# Fitting an antibody to an acidic and hydrophobic surface

How can a binder cover hydrophobic side chains without stranding the carboxylates beside them? Burying the former is favorable, but taking water from the latter is costly unless polar partners replace it. This site on DNA polymerase subunit beta from Bacteroidota poses that problem to an antibody Fv.

Target sequence: MTTKQNILATLKLHKPELLRFGVQNVGLFGSYSRNEQSSKSDIDLLIDFVPEKENFDNYMAVYDIFENIFKNEKIEVVTKNGLSPYIGPKILNEVMYV

Starting Fv: VH: QVQLVQSGAEVKKPGASVKVSCKASGYDFTYSIINWMRQAPGQGLEWMGWIRVSKRKTTYADKFQGRVTFTLDTSISTAYMELSRLRSDDTAVYYCARYGLPQTYPFEYWGQGTLVTVSS VL: DVVMTQSPLSLPVTLGQPASISCRSSQSLLSRLGNNYLHWYLQKPGQSPQLLIYLASKRASGVPDRFSGSGSGTDFTLKISRVEAEDVGVYYCMQSLHTPYTFGQGTKLEIK

Co-folded model of the target and the binder:
């Protein structure tokens, strides 16, 4: 179980690599962003692709990057366009971008 | 355009094995997750599992654990499903499929199907 | 395993009339992030399945607006406002929240 600070620092460090695959914004939300995480918590990551690069290949490349840098953690990767209309606004208000 | 082209129909005897191929084109195969489903004649669809190409990581549905193996030849962008110790109730059309976009389009791209007939 | 139950299993419909198919799951398909991972497919005779509706209510690209999906949690419905001849086939609901991914038994839609 890691910390909010470690996650944000790691995201910032790898931001140039994420940009290669079209990620213009990346942020942390969910229990880790609120310091409410447990051993069962996912690392909840929000990514925003530039429109012309939002496709399956780029999503999976980014997912592989996250798995490699958060190897012992359970991760959830959500695109901005994949947000629920019902809770998406809450996520957008909560997210901590790097 | 994304395309999944499967190998041709097969006739097998009980106890044999079959290996179905699924050749991908129109996208970067490295980042694929290839799902396998089957459909017995006149029956519904059944998910068999998936292989994640970049990690060579497999997940098999419990029903097929121990009899199915997913493999890859990345040099020709091809995934394989091998089912062993065939029984007559393994007679089905076998499909490969992948997501279009994980958050929005599950199983948007399907292969044409491969009929495997198991009879004595 | 999540059991997906469709009704009816056979659906004869007069051309131009509405049709409705129910799908129920043994576990909630509502993710903690607010999406229902329930999808609808049509398998026309002799073809691979094709995606109609994803995330319970969103139409796939190229799907006519006479198709609509609704529901949340465990209870979902596919509606066709006016059935056309090209709509003949077997309709499946499928869940992708819990492994193994599971399909309903199918609903065969026929023109009577």
């Amino acid at each position: 179980m890691t910390t909010k600070q470690n996650i944000l620092a790691t995201l910032k460090l790898h931001k140039p690599e994420l940009l290669r695959f079209g990620v213009q914004n990346v942020g942390l939300f969910g229990s880790y962003s609120r310091n409410e995480q447990s051993s069962k918590s996912d690392i909840d990551l929000l990514i925003d692709f530039v429109p012309e690069k939002e496709n399956f290949d780029n999503y999976m490349a980014v997912y592989d990057i996250f798995e490699n840098i958060f190897k012992n953690e359970k991760i959830e990767v959500v695109t901005k366009n994949g947000l629920s209309p019902y809770i998406g606004p809450k996520i957008l208000n909560e997210v901590m971008y790097v | 355009q994304v395309q999944l082209v499967q190998s041709g129909a097969e006739v097998k005897k009980p106890g044999a094995s079959v290996k179905v191929s699924c050749k991908a084109s129109g996208y970067d195969f490295t980042y694929s997750i290839i799902n396998w489903m089957r459909q017995a004649p006149g029956q519904g669809l059944e998910w068999m599992g998936w292989i994640r190409v970049s990690k060579r990581k497999t997940t098999y549905a419990d029903k097929f654990q121990g009899r199915v193996t997913f493999t890859l030849d990345t040099s020709i962008s091809t995934a394989y499903m091998e089912l062993s110790r065939l029984r007559s109730d393994d007679t089905a059309v076998y499909y490969c499929a992948r997501y279009g976009l994980p958050q929005t389009y599950p199983f948007e791209y399907w292969g044409q199907g491969t009929l495997v007939t198991v009879s004595s | 395993d999540v059991v997906m139950t469709q009704s009816p299993l056979s659906l004869p419909v007069t051309l131009g009339q509405p049709a409705s198919i129910s799908c129920r799951s043994s576990q909630s398909l509502l993710s903690r992030l607010g999406n229902n991972y329930l999808h609808w497919y049509l398998q026309k005779p002799g073809q691979s399945p094709q995606l109609l509706i994803y995330l319970a209510s969103k139409r796939a690209s190229g799907v006519p607006d006479r198709f609509s999906g609704s529901g949340s949690g465990t209870d979902f419905t596919l509606k066709i406002s006016r059935v056309e001849a090209e709509d003949v086939g077997v309709y499946y609901c499928m869940q992708s929240l819990h492994t193994p991914y599971t399909f309903g038994q199918g609903t065969k839609l026929e023109i009577k």

All structures and binding outcomes here are computed, not measured. Numbering is sequential along each chain, not by an antibody scheme. The starting Fv is the first running best.

## Heavy-chain Tyr27→Phe, Tyr31→Ile, Ile33→Val, Arg52→Tyr

Both tyrosines touch target Asp57. Tyr31, Ile33 and Arg52 meet target Met60, and the arginine pairs with target Asp64 and Glu67. Introduce these mutations and predicted binding declines steeply. No reliable pose emerges, but lost charge pairing is a plausible contributor.

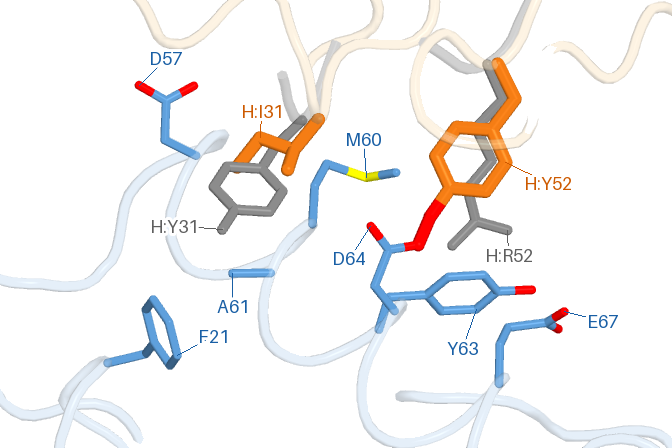
Heavy-chain Tyr31→Ile and Arg52→Tyr near target Met60, Asp64 and Glu67, with old side chains gray, new ones orange and target residues blue. The close-ups each come from a single predicted structure, whose polar contacts are dashed; the text follows the consensus of the predictions, so the two can differ.

## Heavy-chain Gly100→Ser, Leu101→Ile, Gln103→Gly; light-chain Ser31→Asn

Gln103 hydrogen-bonds to the target's Tyr59 and Val77 backbone, while the others contribute little contact. This candidate is predicted to reduce affinity. Its placement is uncertain, though glycine cannot supply glutamine's side-chain bonds.

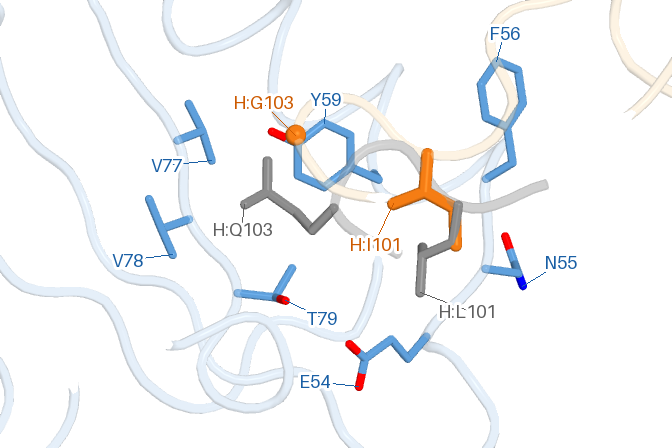
Heavy-chain Gln103→Gly and Leu101→Ile near target Phe56, Tyr59 and Val77.

## Heavy-chain Ile33→Phe, Ser54→Arg, Gln103→Thr; light-chain Leu33→Tyr

The heavy-chain residues contact target Met60, Asp64 and Tyr59, respectively, and Leu33 rests against target Phe29, Glu76 and Ile87. The modelled complex is far less tight than the running best. Without a dependable structure, no mutation can be singled out.

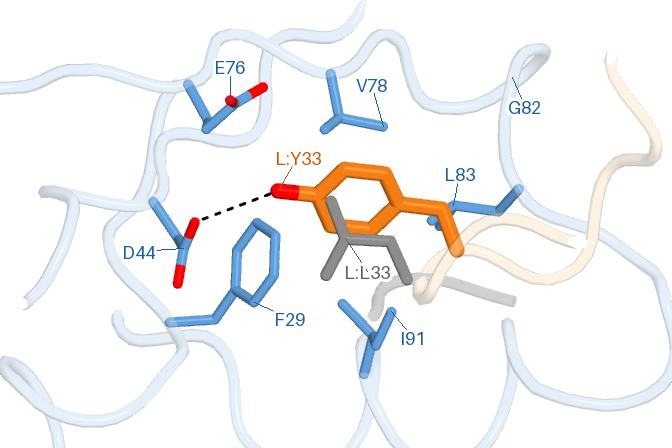
Light-chain Leu33→Tyr near target Phe29, Asp44 and Glu76.

## Heavy-chain Tyr31→Phe, Arg98→Tyr

Tyr31 covers target Asp57, Met60 and Ala61, and Arg98 forms a salt bridge with that aspartate. All told, this candidate is expected to bind much more weakly. Its geometry is unresolved, but Asp57 may be left without a countercharge.

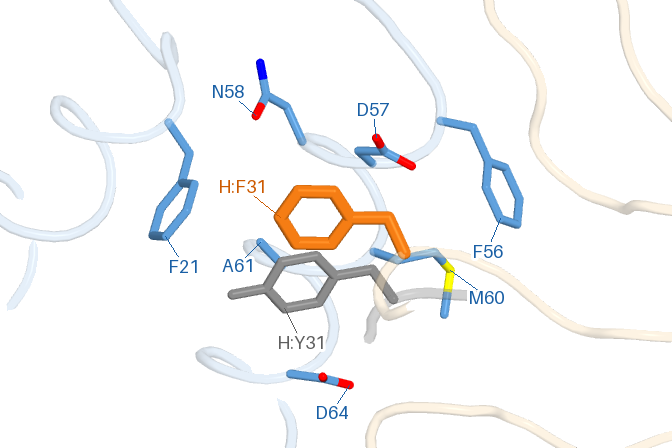
Heavy-chain Tyr31→Phe, overlaid on the earlier pose, near target Asp57, Met60 and Ala61.

## Heavy-chain Tyr31→Trp, Ile33→Tyr, Tyr99→Met, Gly100→Leu

Tyr31 and Ile33 share target Met60, while Tyr99 lies against target Phe56, which Gly100 grazes. The mutations render the binder far less potent in predicted binding. No convincing pose results, and added bulk may crowd this target helix.

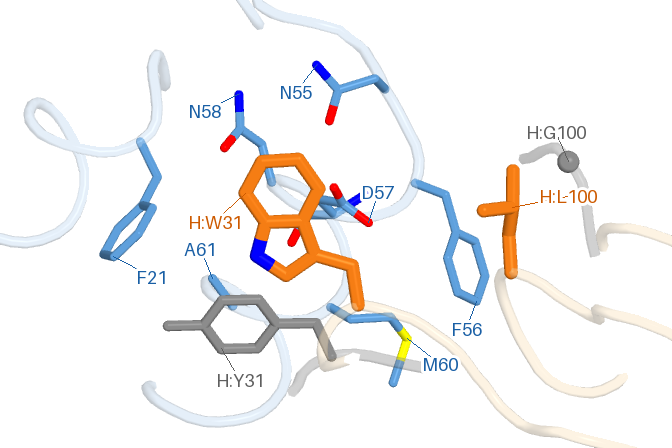
Heavy-chain Tyr31→Trp and Gly100→Leu, overlaid on the earlier pose, near target Phe56 and Met60.

## Light-chain Ser31→Asn, Arg32→Lys, Gly34→Glu, Lys58→Asn

Arg32 pairs with target Asp42 and Asp44, and the Gly34 backbone hydrogen-bonds to target Ser84. Ser31 and Lys58 make no lasting contact. Make these changes and computed binding falls sharply. The arrangement is uncertain, but a new carboxylate may be unwelcome near an acidic patch.

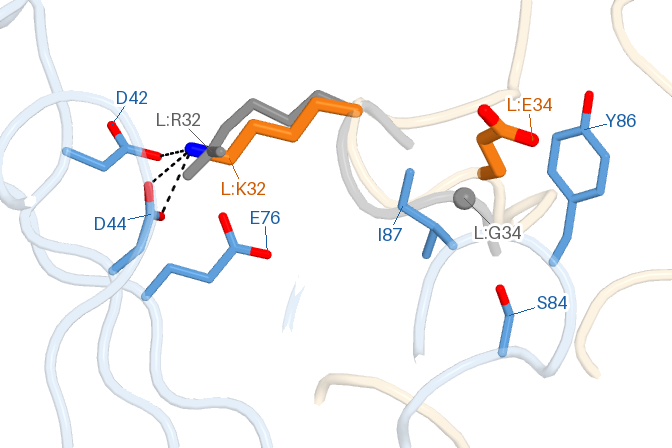
Light-chain Arg32→Lys and Gly34→Glu near target Asp42, Asp44 and Ser84.

## Heavy-chain Ser54→His; light-chain Leu33→Ser

Ser54 hydrogen-bonds to target Asp64, and Leu33 contacts target Phe29, Glu76 and Ile87. The pair is predicted to be roughly affinity-neutral, so the starting Fv remains the running best.

His54 finds no steady partner, and Ser33 only brushes the target. Heavy-chain Arg52 loses its bridge to target Glu67, while the heavy-chain Ile33 backbone gains a hydrogen bond to target Asp57. That gain may offset the losses, or the lost contacts may matter little.

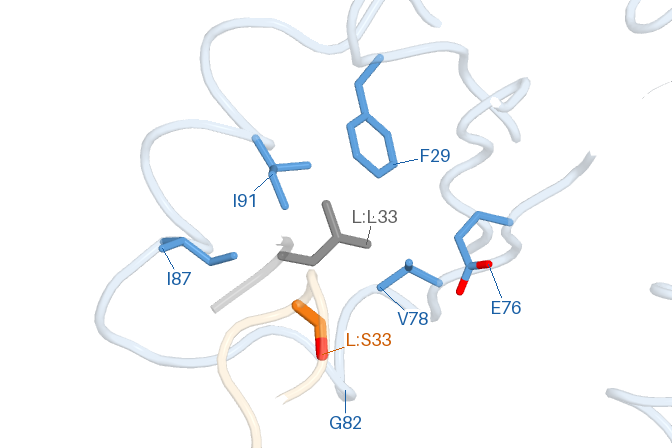
Light-chain Leu33→Ser near target Phe29, Val78 and Ile87.

## Heavy-chain Ser32→Tyr, Ile33→Tyr; light-chain Arg32→Tyr, Leu33→Met

Ser32 skims target Phe56, and Ile33 meets target Met60. Arg32 bridges target Asp42 and Asp44, while Leu33 adjoins target Phe29. This candidate is modelled to bind far less tightly than the running best. It has no trustworthy pose, though crowding and lost charge are both possible causes.

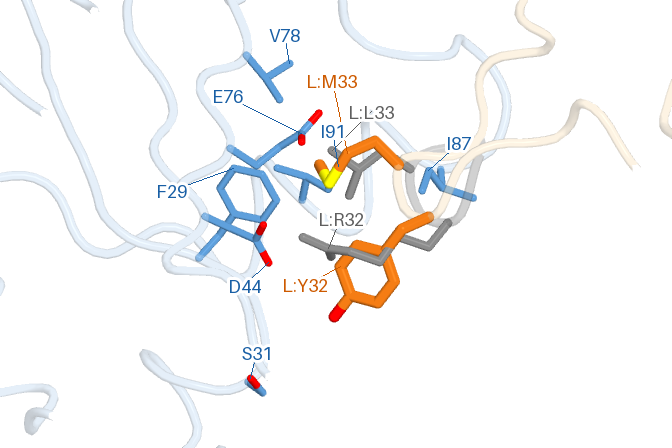
Light-chain Leu33→Met and Arg32→Tyr, overlaid on the earlier pose, near target Phe29, Asp44 and Glu76.

## Heavy-chain Ser32→Thr; light-chain Leu33→Tyr

Ser32 scarcely reaches target Phe56, whereas Leu33 sits among target Phe29, Glu76 and Ile87. Altogether, this candidate is predicted to bind more strongly, and it becomes the running best.

Tyr33 lies against target Phe29 and Val78 and hydrogen-bonds to target Asp44 and, through its backbone, target Ser84. Thr32 has no stable contact, and heavy-chain Gln103 loses its hydrogen bonds to target Tyr59 and Val77. A ring bearing a hydroxyl plausibly suits this mixed patch, although its effect is not isolated and it did not rescue the earlier combination containing it.

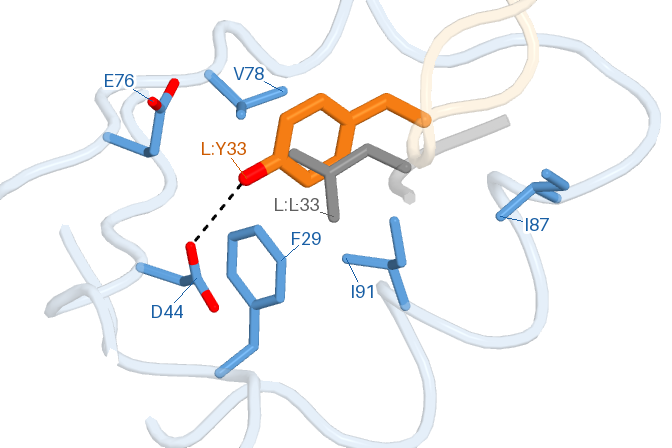
Light-chain Leu33→Tyr near target Phe29, Asp44 and Val78.

## Heavy-chain Ile33→Phe, Lys55→Asn

Ile33 now touches target Phe56 and Met60, and Lys55 hydrogen-bonds to target Asn68. These mutations leave the binder much less potent in modelled binding. No clear pose is found. The ring may be too large, or the lost positive charge may matter.

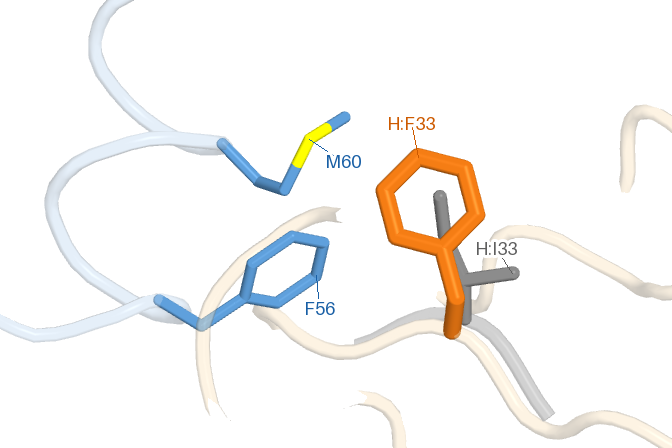
Heavy-chain Ile33→Phe, overlaid on the earlier pose, near target Phe56 and Met60.

## Heavy-chain Arg52→Lys, Tyr99→Trp

Arg52 bridges target Asp64 and Glu67, and Tyr99 contacts target Phe56. Introduce both mutations and the result is a large predicted decline in binding. The structure is unsettled, but lysine may fail to span both carboxylates, or tryptophan may not fit.

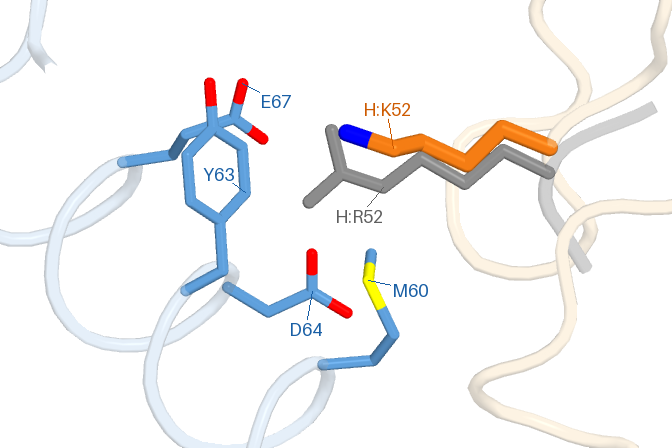
Heavy-chain Arg52→Lys near target Met60, Asp64 and Glu67.

## Heavy-chain Tyr31→Glu, Pro102→Ala

Tyr31 covers target Asp57, Met60 and Ala61, while Pro102 meets target Glu54, Asn55 and Tyr59. The change is computed to reduce affinity greatly.

Glu31 touches only target Phe21, and Ala102 just grazes target Glu54. Nearby heavy-chain bonds, from Arg52 to target Glu67 and Ser54 to target Asp64, also disappear. Lost packing and repulsion between acids probably contribute.

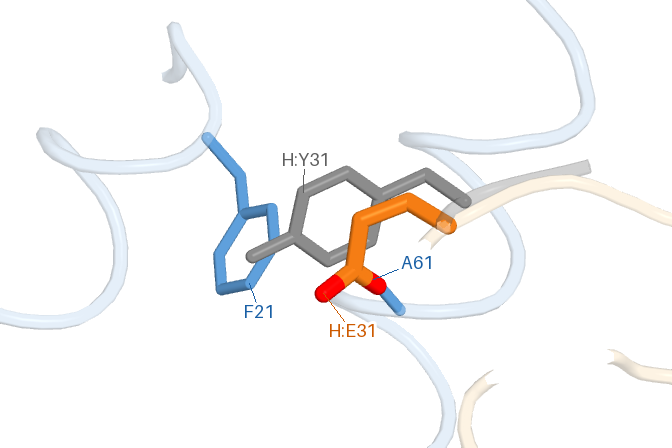
Heavy-chain Tyr31→Glu near target Phe21 and Ala61, with the earlier binder overlaid on the new pose.

## Heavy-chain Tyr99→Phe, Gly100→Ser

Both residues engage target Phe56, Tyr99 by packing and Gly100 by a hydrogen bond between backbones. The predicted complex is tighter than the running best, and both mutations carry forward.

Phe99 and Ser100 preserve those interactions, while heavy-chain Tyr27 loses contact with target Asp57. The contacts do not explain the gain.

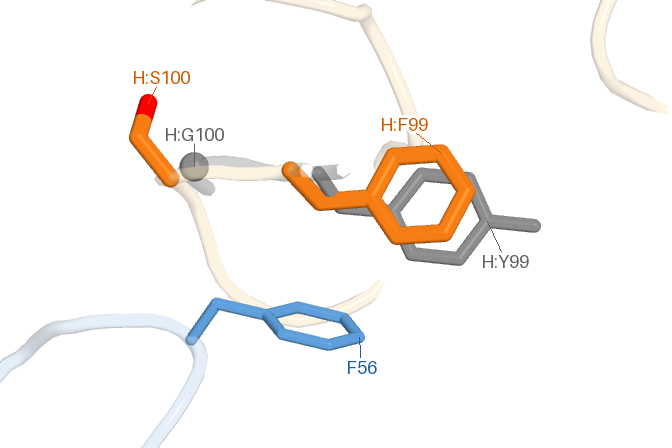
Heavy-chain Tyr99→Phe and Gly100→Ser beside target Phe56.

## Heavy-chain Thr32→Ser, Leu101→Ile, Gln103→Gly; light-chain Asn35→Leu

Gln103 now contacts target Tyr59 and Val78 and hydrogen-bonds to target Thr79. Asn35 bonds to the target's Gly82 backbone, while Thr32 and Leu101 make only glancing contacts. Overall, this candidate is expected to bind far more weakly.

Ile101 gains packing against target Phe56, and Leu35 against target Gly82, Leu83 and Ser84. However, Gly103 has no steady contact, and heavy-chain Ser100 loses its backbone bond. The added packing apparently cannot repay the lost hydrogen bonds.

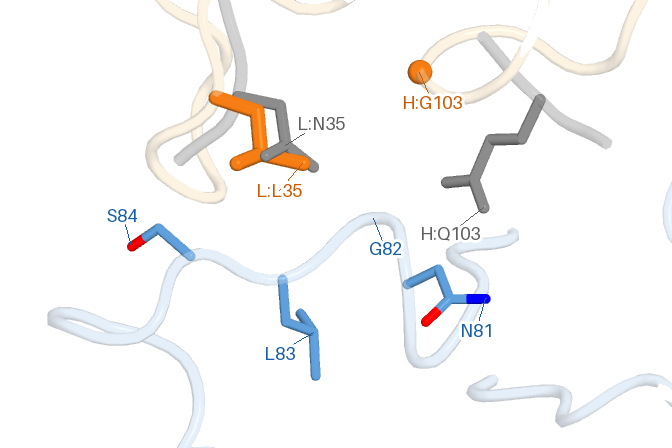
Heavy-chain Gln103→Gly and light-chain Asn35→Leu with target Gly82, Leu83 and Ser84, the earlier binder overlaid on the new pose.

## Heavy-chain Arg52→Pro, Arg98→Asn, Ser100→Pro, Leu101→Tyr

The arginines pair with target Asp57, Asp64 and Glu67. Ser100 bonds to the backbone of target Phe56, a residue Leu101 brushes. The mutations make the binder far less potent in computed binding, with no credible pose. Losing both charges is probably costly, and the prolines may distort the loops.

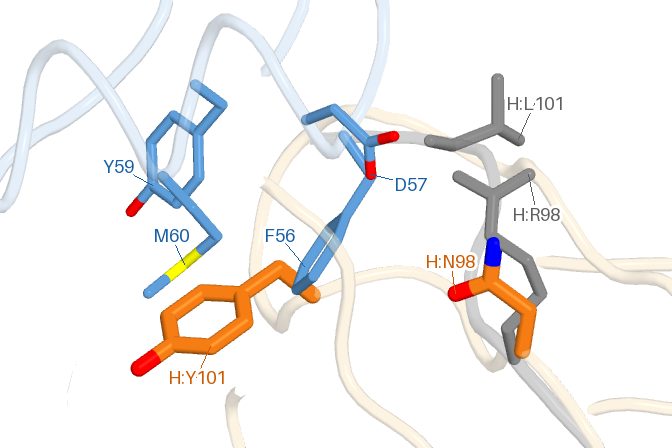
Heavy-chain Leu101→Tyr and Arg98→Asn, overlaid on the earlier pose, near target Phe56 and Asp57.

## Heavy-chain Ile33→Leu, Pro106→Ala; light-chain Arg32→Lys, Tyr37→Leu

Ile33 touches target Phe56 and Met60, and Arg32 pairs with target Asp42 and Asp44. Pro106 and Tyr37 lack persistent target contacts. This combination is predicted to enhance affinity and becomes the running best.

Heavy-chain Leu33 keeps the same packing partners, Lys32 switches to target Glu76, and Ala106 and Leu37 remain without steady contacts. Light-chain Tyr33 gains a hydrogen bond to Glu76, and heavy-chain Gln103 regains its bond to the target's Val77 backbone. The rearranged polar network may explain the gain, but no single mutation can claim it.

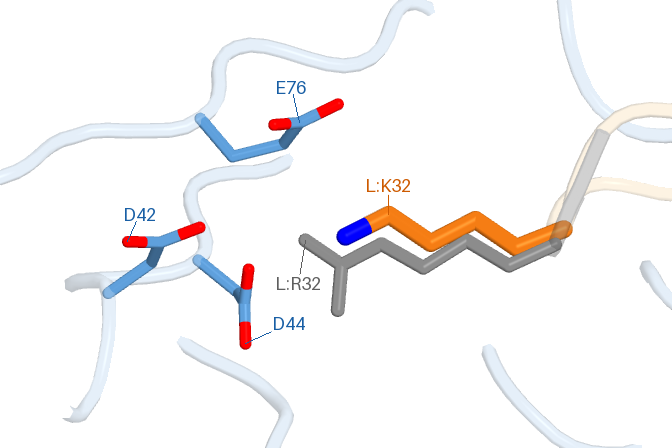
Light-chain Arg32→Lys near target Asp42, Asp44 and Glu76.

## What the target asks of a binder

This last candidate is the overall best, with predicted binding far better than the starting Fv's. It carries heavy-chain Ser32→Thr, Ile33→Leu, Tyr99→Phe, Gly100→Ser and Pro106→Ala, plus light-chain Arg32→Lys, Leu33→Tyr and Tyr37→Leu.

Final Fv: VH: QVQLVQSGAEVKKPGASVKVSCKASGYDFTYTLINWMRQAPGQGLEWMGWIRVSKRKTTYADKFQGRVTFTLDTSISTAYMELSRLRSDDTAVYYCARFSLPQTYAFEYWGQGTLVTVSS VL: DVVMTQSPLSLPVTLGQPASISCRSSQSLLSKYGNNLLHWYLQKPGQSPQLLIYLASKRASGVPDRFSGSGSGTDFTLKISRVEAEDVGVYYCMQSLHTPYTFGQGTKLEIK

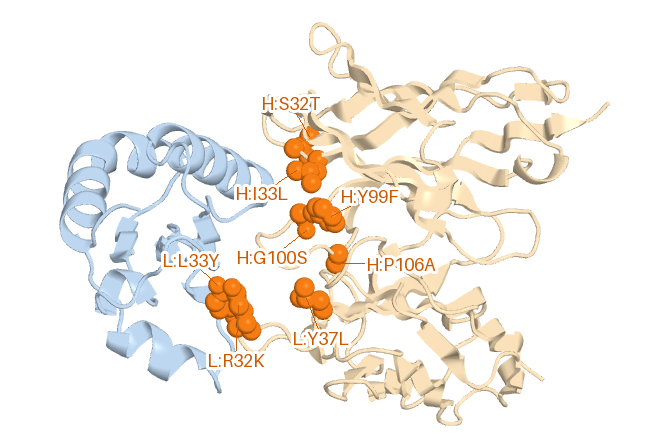
The final complex, with the target pale blue, the binder pale orange and mutated side chains as orange spheres.

The predictions favor positive charges opposite the target's acids: heavy-chain Arg52 at Asp64 and Glu67, heavy-chain Arg98 at Asp57, and a basic residue at light-chain position 32. Around target Phe56 and Met60, they favor heavy-chain Tyr31, Phe99 and an aliphatic residue at 33, with a small residue at 100 making the backbone bond. Hydrogen bonds from heavy-chain Gln103 and light-chain Asn35 complete the interface, along with light-chain Tyr33, which offers both a ring and a hydroxyl.

The predictions disfavor candidates that put an aromatic ring at heavy-chain position 33, add acidic residues at the interface, or replace heavy-chain Tyr31, Arg52, Arg98 or Gln103. Because every candidate combines mutations, each of these preferences remains an inference.